User: The target is an HPt domain-containing protein from Campylobacterota.

Target sequence: MNNKIDLQTIADELDFDLEDVEMLVEVFLSEANKSLESLKKAVDANNLEDIFKYAHSIKGSASNLTLQEISNTAKKIEDNARKNSVFDYKTTFEILKQLIDNIKI

Starting nanobody sequence: QVQLQESGGGLVQAGGSLRLSCAASGSVKIPLQTGWYRQAPGKLRELVAAIDIILSKEYADSVKGRFTISRDNAKNTVYLQMNSLKAEDTAVYYCNAVGRRRSGDADYWGQGTQVTVSS

Backbone model:
Amino acid sequence: MNNKIDLQTIADELDFDLEDVEMLVEVFLSEANKSLESLKKAVDANNLEDIFKYAHSIKGSASNLTLQEISNTAKKIEDNARKNSVFDYKTTFEILKQLIDNIKI
Amino acid sequence: QVQLQESGGGLVQAGGSLRLSCAASGSVKIPLQTGWYRQAPGKLRELVAAIDIILSKEYADSVKGRFTISRDNAKNTVYLQMNSLKAEDTAVYYCNAVGRRRSGDADYWGQGTQVTVSS
Repeated sequence: MNNKIDLQTIADELDFDLEDVEMLVEVFLSEANKSLESLKKAVDANNLEDIFKYAHSIKGSASNLTLQEISNTAKKIEDNARKNSVFDYKTTFEILKQLIDNIKI
Repeated sequence: QVQLQESGGGLVQAGGSLRLSCAASGSVKIPLQTGWYRQAPGKLRELVAAIDIILSKEYADSVKGRFTISRDNAKNTVYLQMNSLKAEDTAVYYCNAVGRRRSGDADYWGQGTQVTVSS
């Protein structure tokens, strides 16, 4: 698959050493997977407040690492939960999960 | 090239709350880590709380459950919400930002803000 993270491009974008970026991405994955577990439960329960909370968390950390697809996908979930819109949270969650699962260090 | 300005310190009764702010200015890139350290008279400076660029948080054991660190990227500001304050929290609180090592940026320190917790 072509979804491999390019750690060197992130390092160049953020002006960090590659080693720092590797560590940051590892921490991101650990935290994001915890948030994904909570987000899934919130989506299954249609709990908009928790959907917003956990999507917001993933969006913020992904944005700061320039993980744009992940950040944009989390933002869609966050924005729709904030607005209480008619929105396919389940499908969008699965896309978000797949994007995160595709990150290989 | 980055300047850190602390605010929000002061005198507060035990059990009370304060919110410290650390505003960054200058050529501001989000640092690897921003943290709050404190130093009481006759003691070494110690880490209180830190938040990294991906918003992962770390707390000293003595403040867990009472203090919360957060970051507002739009304002380039890091906050320390201090609840259930105790006399032993009395110290000068310093903001620190860890510079980006690849560019050779130095670490940055604020001037400090006094927090005094009275009985």

All structures and binding changes are computed rather than measured, with each outcome reflecting how a structure prediction model scores that variant's interface.

Numbering each chain sequentially, how does the nanobody fare with Pro31→Phe + Ala106→Gly?

Advisor: It is inferior by the score. Binder Pro31 in CDR1 only grazes target Phe16, and binder Ala106 in CDR3 has no stable contact. The variant cannot be placed reliably, and these sparse contacts do not explain why.

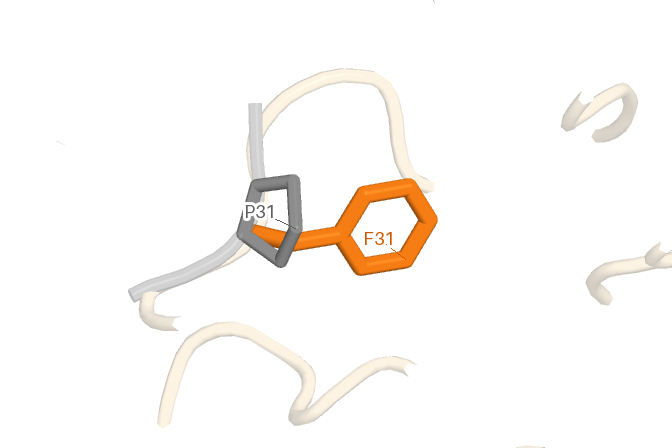
Pro31→Phe, with the old side chain gray and the new orange; target residues, blue in other close-ups, are too distant to appear. Only one of the repeated predictions is pictured each time, with dashes for its possible hydrogen bonds; only those that persist from model to model count as bonds in the text.

User: What about Arg102→Val?

Advisor: That is far inferior by the score. In CDR3, Arg102 forms a salt bridge with target Asp12, hydrogen-bonds to the target's Ala11 backbone, and rests against its Asp15, Phe16 and Asp17. With valine, no dependable pose emerges, probably because a short, nonpolar side chain suits this acidic patch poorly.

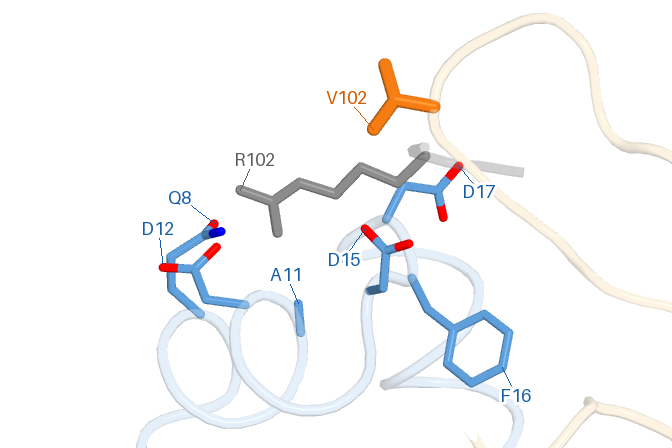
Arg102→Val beside target Asp12, Asp15, Phe16 and Asp17.

User: And Lys29→Gly + Leu32→Val?

Advisor: The score rates this pair far inferior. In CDR1, Lys29 makes a salt bridge with target Asp15, while Leu32 lies against target Phe16 and Leu24. The variant's placement is uncertain, which could reflect the lost charge, the shorter hydrophobic side chain or both.

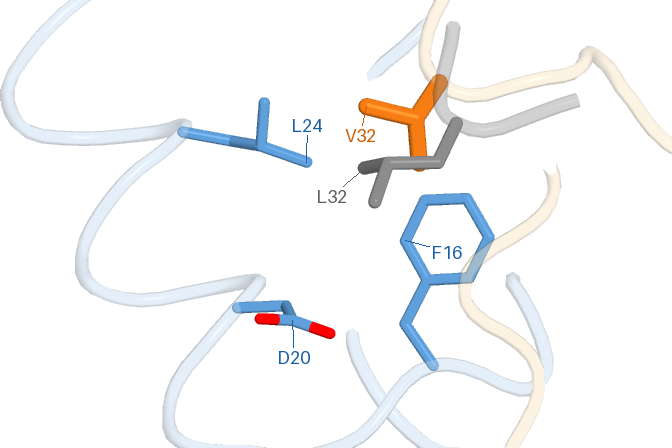
Leu32→Val near target Phe16, Asp20 and Leu24.

User: How does Ile53→Ser + Arg102→Phe do?

Advisor: It is inferior by a wide margin. Ile53 in CDR2 contacts target Phe16 and Leu24, and its backbone hydrogen-bonds to target Asn64. Serine offers less hydrophobic surface, and phenylalanine cannot reproduce arginine's salt bridge. Either might explain why the complex is no longer confidently modelled.

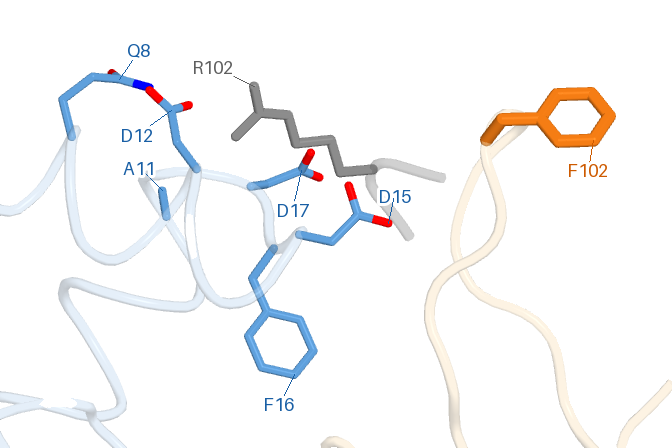
Arg102→Phe laid onto the earlier pose, near target Asp12, Asp15 and Asp17.

User: What happens with Pro31→Asp + Asp52→Asn + Arg101→Ile?

Advisor: This is also far inferior by the score, with no reliable pose. Isoleucine cannot keep binder Arg101's salt bridge to target Asp20, and the new aspartate may be repelled by the acidic target. Binder Asp52 has no steady contact to lose. The individual effects are not separated.

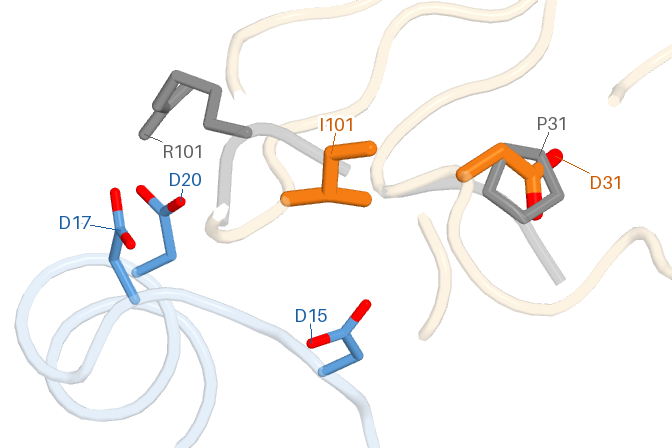
Arg101→Ile + Pro31→Asp with target Asp15, Asp17 and Asp20.

User: And Ile54→Val + Ser56→Val?

Advisor: This CDR2 pair is superior by the score and becomes the parent sequence, on which further trials build. Val54 keeps isoleucine's contacts with target Val27 and Leu65, though not Phe28. Where Ser56 only brushes target Val27 and Glu31, Val56 rests against that glutamate. The loop may fit the helical surface better, but neither replacement can take the credit alone.

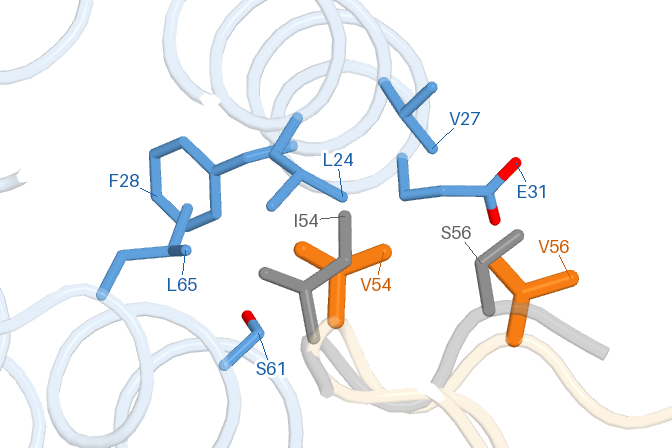
Ile54→Val + Ser56→Val among target Val27, Phe28, Glu31 and Leu65.

User: What does Leu32→Phe + Ile53→Leu + Arg102→Lys give?

Advisor: It scores about level with the parent sequence and is not kept. Phe32 adds contacts with target Asp20 and Met23, and Leu53 adds packing against target Asn64 and Leu65. Lys102 gains a backbone-to-backbone hydrogen bond with target Asp15 but lacks arginine's salt bridges, which now involve target Asp12 and Asp15. Gains and losses may cancel.

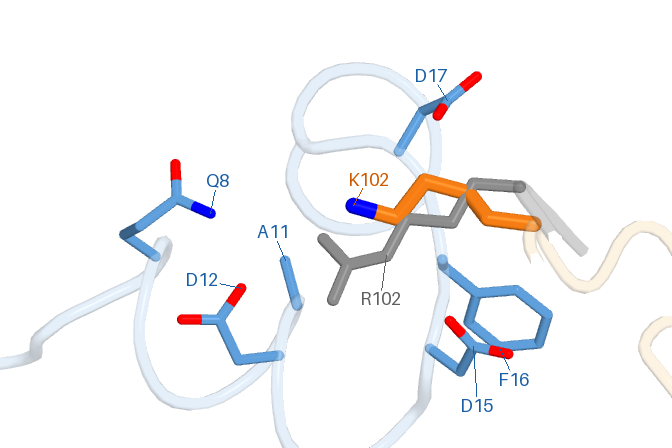
Arg102→Lys beside target Asp12, Asp15, Phe16 and Asp17.

User: How about Leu55→Arg?

Advisor: By the score, it is far inferior. Leu55 in CDR2 lies against target Gly60 and Ser61, small residues that let a side chain approach the helix closely. Arginine leaves the pose uncertain, suggesting that a long, charged group fits poorly there.

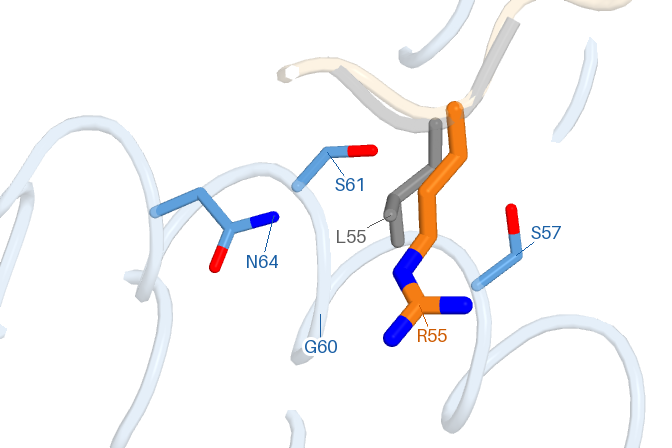
Leu55→Arg near target Ser57, Gly60, Ser61 and Asn64.

User: And Val54→Gln?

Advisor: The result is greatly inferior, again without a trustworthy pose. Binder Val54 touches the target's hydrophobic Val27 and Leu65, where glutamine's polar amide would probably lack hydrogen-bond partners.

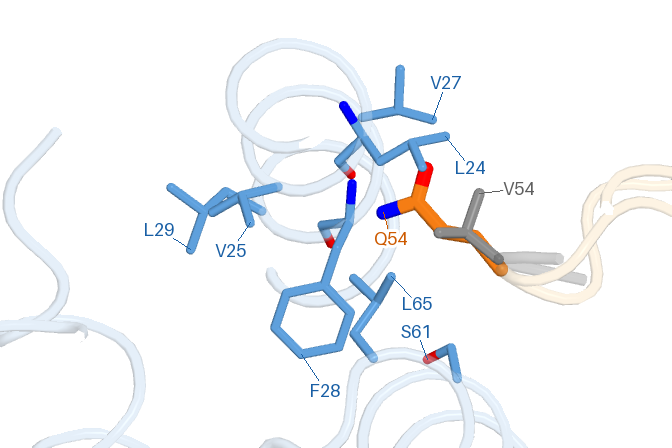
Val54→Gln laid onto the earlier pose, among target Leu24, Val27, Phe28 and Leu65.

User: What does Arg102→Asn do?

Advisor: It makes the design inferior by the score. Asn102 still lies against target Asp15, Phe16 and Asp17, and binder Arg100 gains contact with target Asp15. However, the salt bridges disappear without the backbone bond seen with lysine, which plausibly explains the decline.

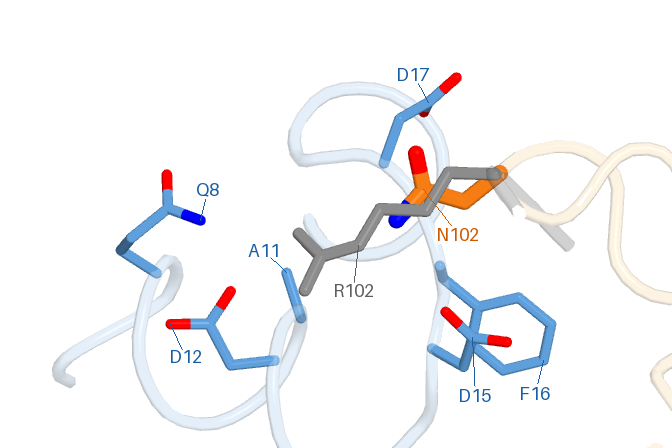
Arg102→Asn beside target Asp12, Asp15, Phe16 and Asp17.

User: How does Leu32→Phe + Arg102→Lys + Gly104→Asp fare?

Advisor: It is superior by the score, and all three replacements enter the parent sequence. The larger Phe32 spans target Phe16, Asp20, Met23 and Leu24. Lys102 again trades salt bridges for a backbone bond with target Asp15, which the backbone of binder Ser103 now also engages. Binder Val54 picks up target Leu24, and binder Arg101 picks up target Phe16. Binder position 104 has no steady contact before or after, so any contribution from it may be indirect.

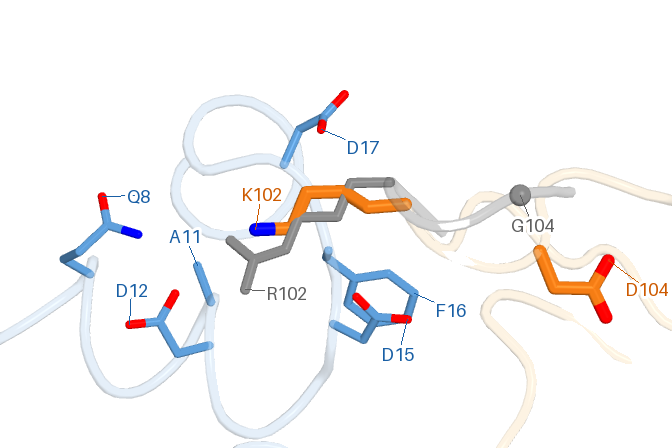
Arg102→Lys + Gly104→Asp with target Asp12, Asp15, Phe16 and Asp17.

User: What about Ile53→Leu alone?

Advisor: The score is essentially unchanged, so isoleucine stays. Both residues contact target Phe16 and Leu24 and make the backbone bond to target Asn64. Leucine's extra packing against target Asn64 and Leu65 brings no evident benefit.

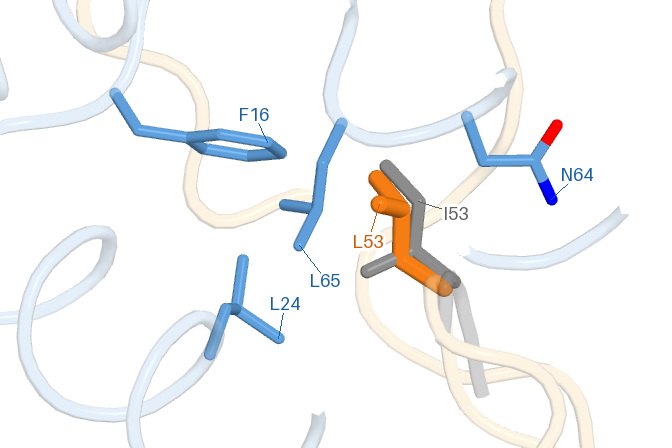
Ile53→Leu among target Phe16, Leu24, Asn64 and Leu65.

User: And Ile53→Asn + Leu55→Lys + Arg101→His?

Advisor: This variant is far inferior by the score and cannot be positioned with confidence. Two hydrophobic CDR2 contact residues become polar or charged. It also gives up Arg101, which now hydrogen-bonds to the target's Leu14 backbone and lies against its Asp15 and Phe16. Any of the three could be responsible.

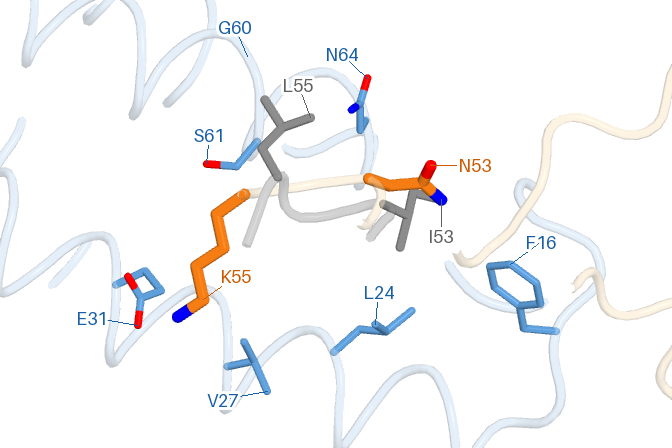
Ile53→Asn + Leu55→Lys laid onto the earlier pose, near target Phe16, Leu24, Gly60 and Ser61.

User: What happens with Gly99→Leu?

Advisor: The score rates it superior, and it joins the parent sequence. This CDR3 position only grazes target Phe16 with either residue, so the contacts do not explain the gain. Replacing a flexible glycine might steady the loop, but that is conjecture.

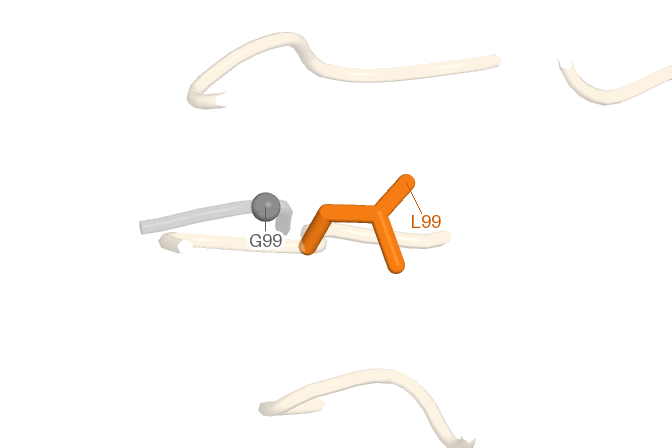
Gly99→Leu, with no target residue near enough to draw.

User: How about Arg101→Lys + Ser103→Gly?

Advisor: That pair is far inferior by the score. Lys101 merely brushes target Asp15, losing arginine's packing and its bond to the target's Leu14 backbone. Gly103 loses serine's backbone and side-chain hydrogen bonds to target Asp15 and only skims target Asp17. Keeping the positive charge is apparently not enough to preserve this network.

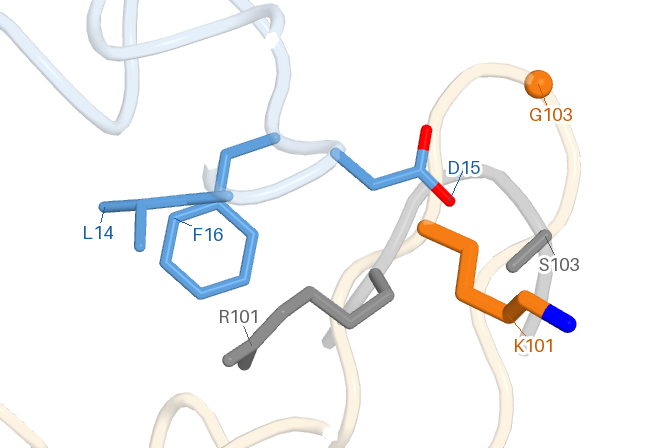
Arg101→Lys + Ser103→Gly beside target Leu14, Asp15 and Phe16.

User: And Arg100→Tyr + Ser103→Tyr?

Advisor: It comes out greatly inferior. Tyr100 exchanges arginine's salt bridge with target Asp20 for packing and a hydrogen bond with target Asp15, while Tyr103 makes no stable contact. Binder Arg101 switches to target Asp20, abandoning target Leu14, Asp15 and Phe16. The bulky rings seem to rearrange CDR3 unfavorably.

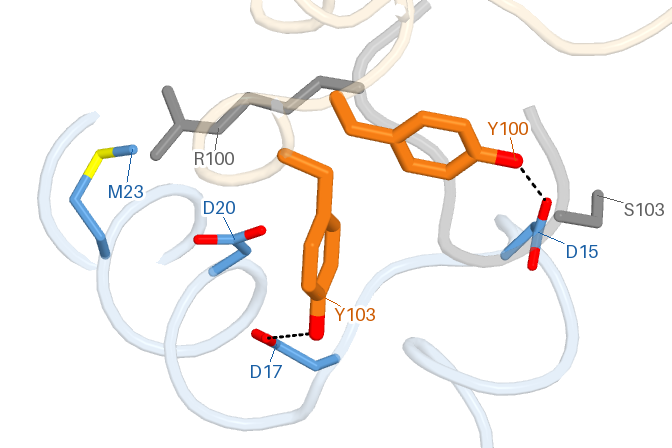
Arg100→Tyr + Ser103→Tyr with target Asp15, Asp17, Asp20 and Met23.

User: What does Val54→Ile + Arg101→Asn + Ser103→Tyr give?

Advisor: It gives a far inferior score. Ile54 lacks valine's contact with target Leu24, Asn101 retains only target Asp15, and Tyr103 hardly reaches that aspartate. Binder Lys102 also loses its backbone bond, and binder Leu55 loses target Ser61. Disruption of CDR3 is a plausible cause, though CDR2 changes too.

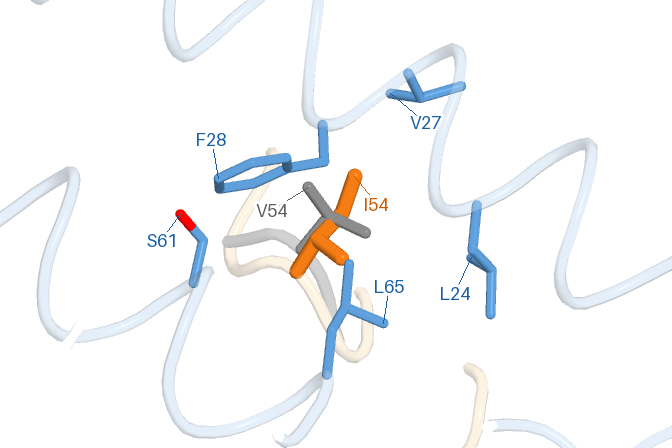
Val54→Ile among target Leu24, Val27, Phe28, Ser61 and Leu65.

User: How does Ile30→Gln + Lys102→Tyr + Ser103→Asn do?

Advisor: By the score, it is far inferior. In CDR1, Gln30 replaces packing against target Asn64 with a hydrogen bond. Tyr102 only skims target Asp15 and Asp17, and Asn103 has no steady contact. Losing both positions' bonds to target Asp15 probably outweighs the new one.

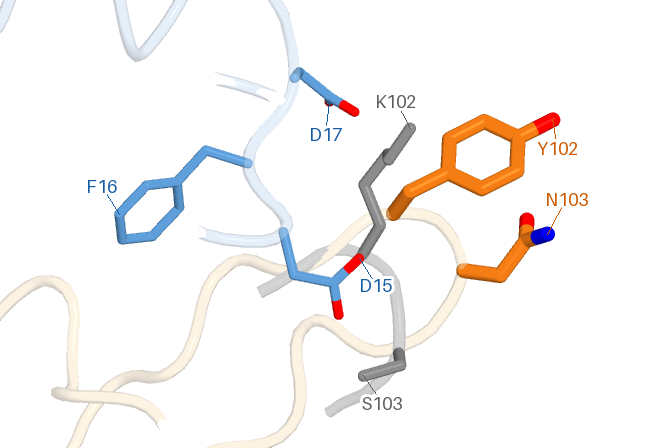
Lys102→Tyr + Ser103→Asn beside target Asp15, Phe16 and Asp17.

User: Which design is best overall?

Advisor: It carries Leu32→Phe + Ile54→Val + Ser56→Val + Gly99→Leu + Arg102→Lys + Gly104→Asp. It is far superior to the start by the score, and its interface is predicted with confidence.

Final sequence: QVQLQESGGGLVQAGGSLRLSCAASGSVKIPFQTGWYRQAPGKLRELVAAIDIVLVKEYADSVKGRFTISRDNAKNTVYLQMNSLKAEDTAVYYCNAVLRRKSDDADYWGQGTQVTVSS

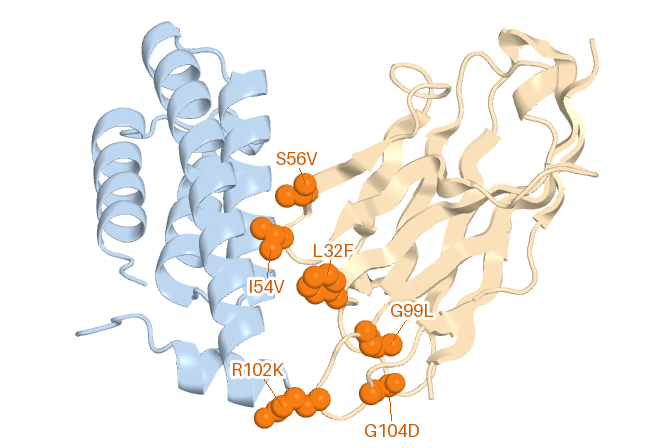
The final complex, with the target pale blue, the binder pale orange and side chains that differ from the start as orange spheres.

User: What does this target want from a binder?

Advisor: The predictions favor hydrophobic side chains against the target's Phe16 and helices. Binder Phe32 and either isoleucine or leucine at 53 cover target Phe16 and Leu24. Val54 meets target Leu24, Val27, Phe28 and Leu65, Leu55 lies over target Gly60 and Ser61, and Val56 rests against target Glu31. Target Asn64 is held by binder Ile30, the Ile53 backbone and framework Asn73.

Around the target's acidic loop, they favor positive charges and well-placed hydrogen bonds. Binder Lys29 and Arg100 pair with target Asp15 and Asp20 respectively, Arg101 bonds to the target's Leu14 backbone, and Lys102 and Ser103 bond to target Asp15. Leucine is preferred over glycine at binder position 99 despite minimal contact.

Single replacements argue against glutamine at binder position 54, arginine at 55, and valine or asparagine at 102. Combined trials suggest, less directly, avoiding polar residues at 53, aromatic rings at 100, 102 or 103, and the loss of Arg101 or Ser103.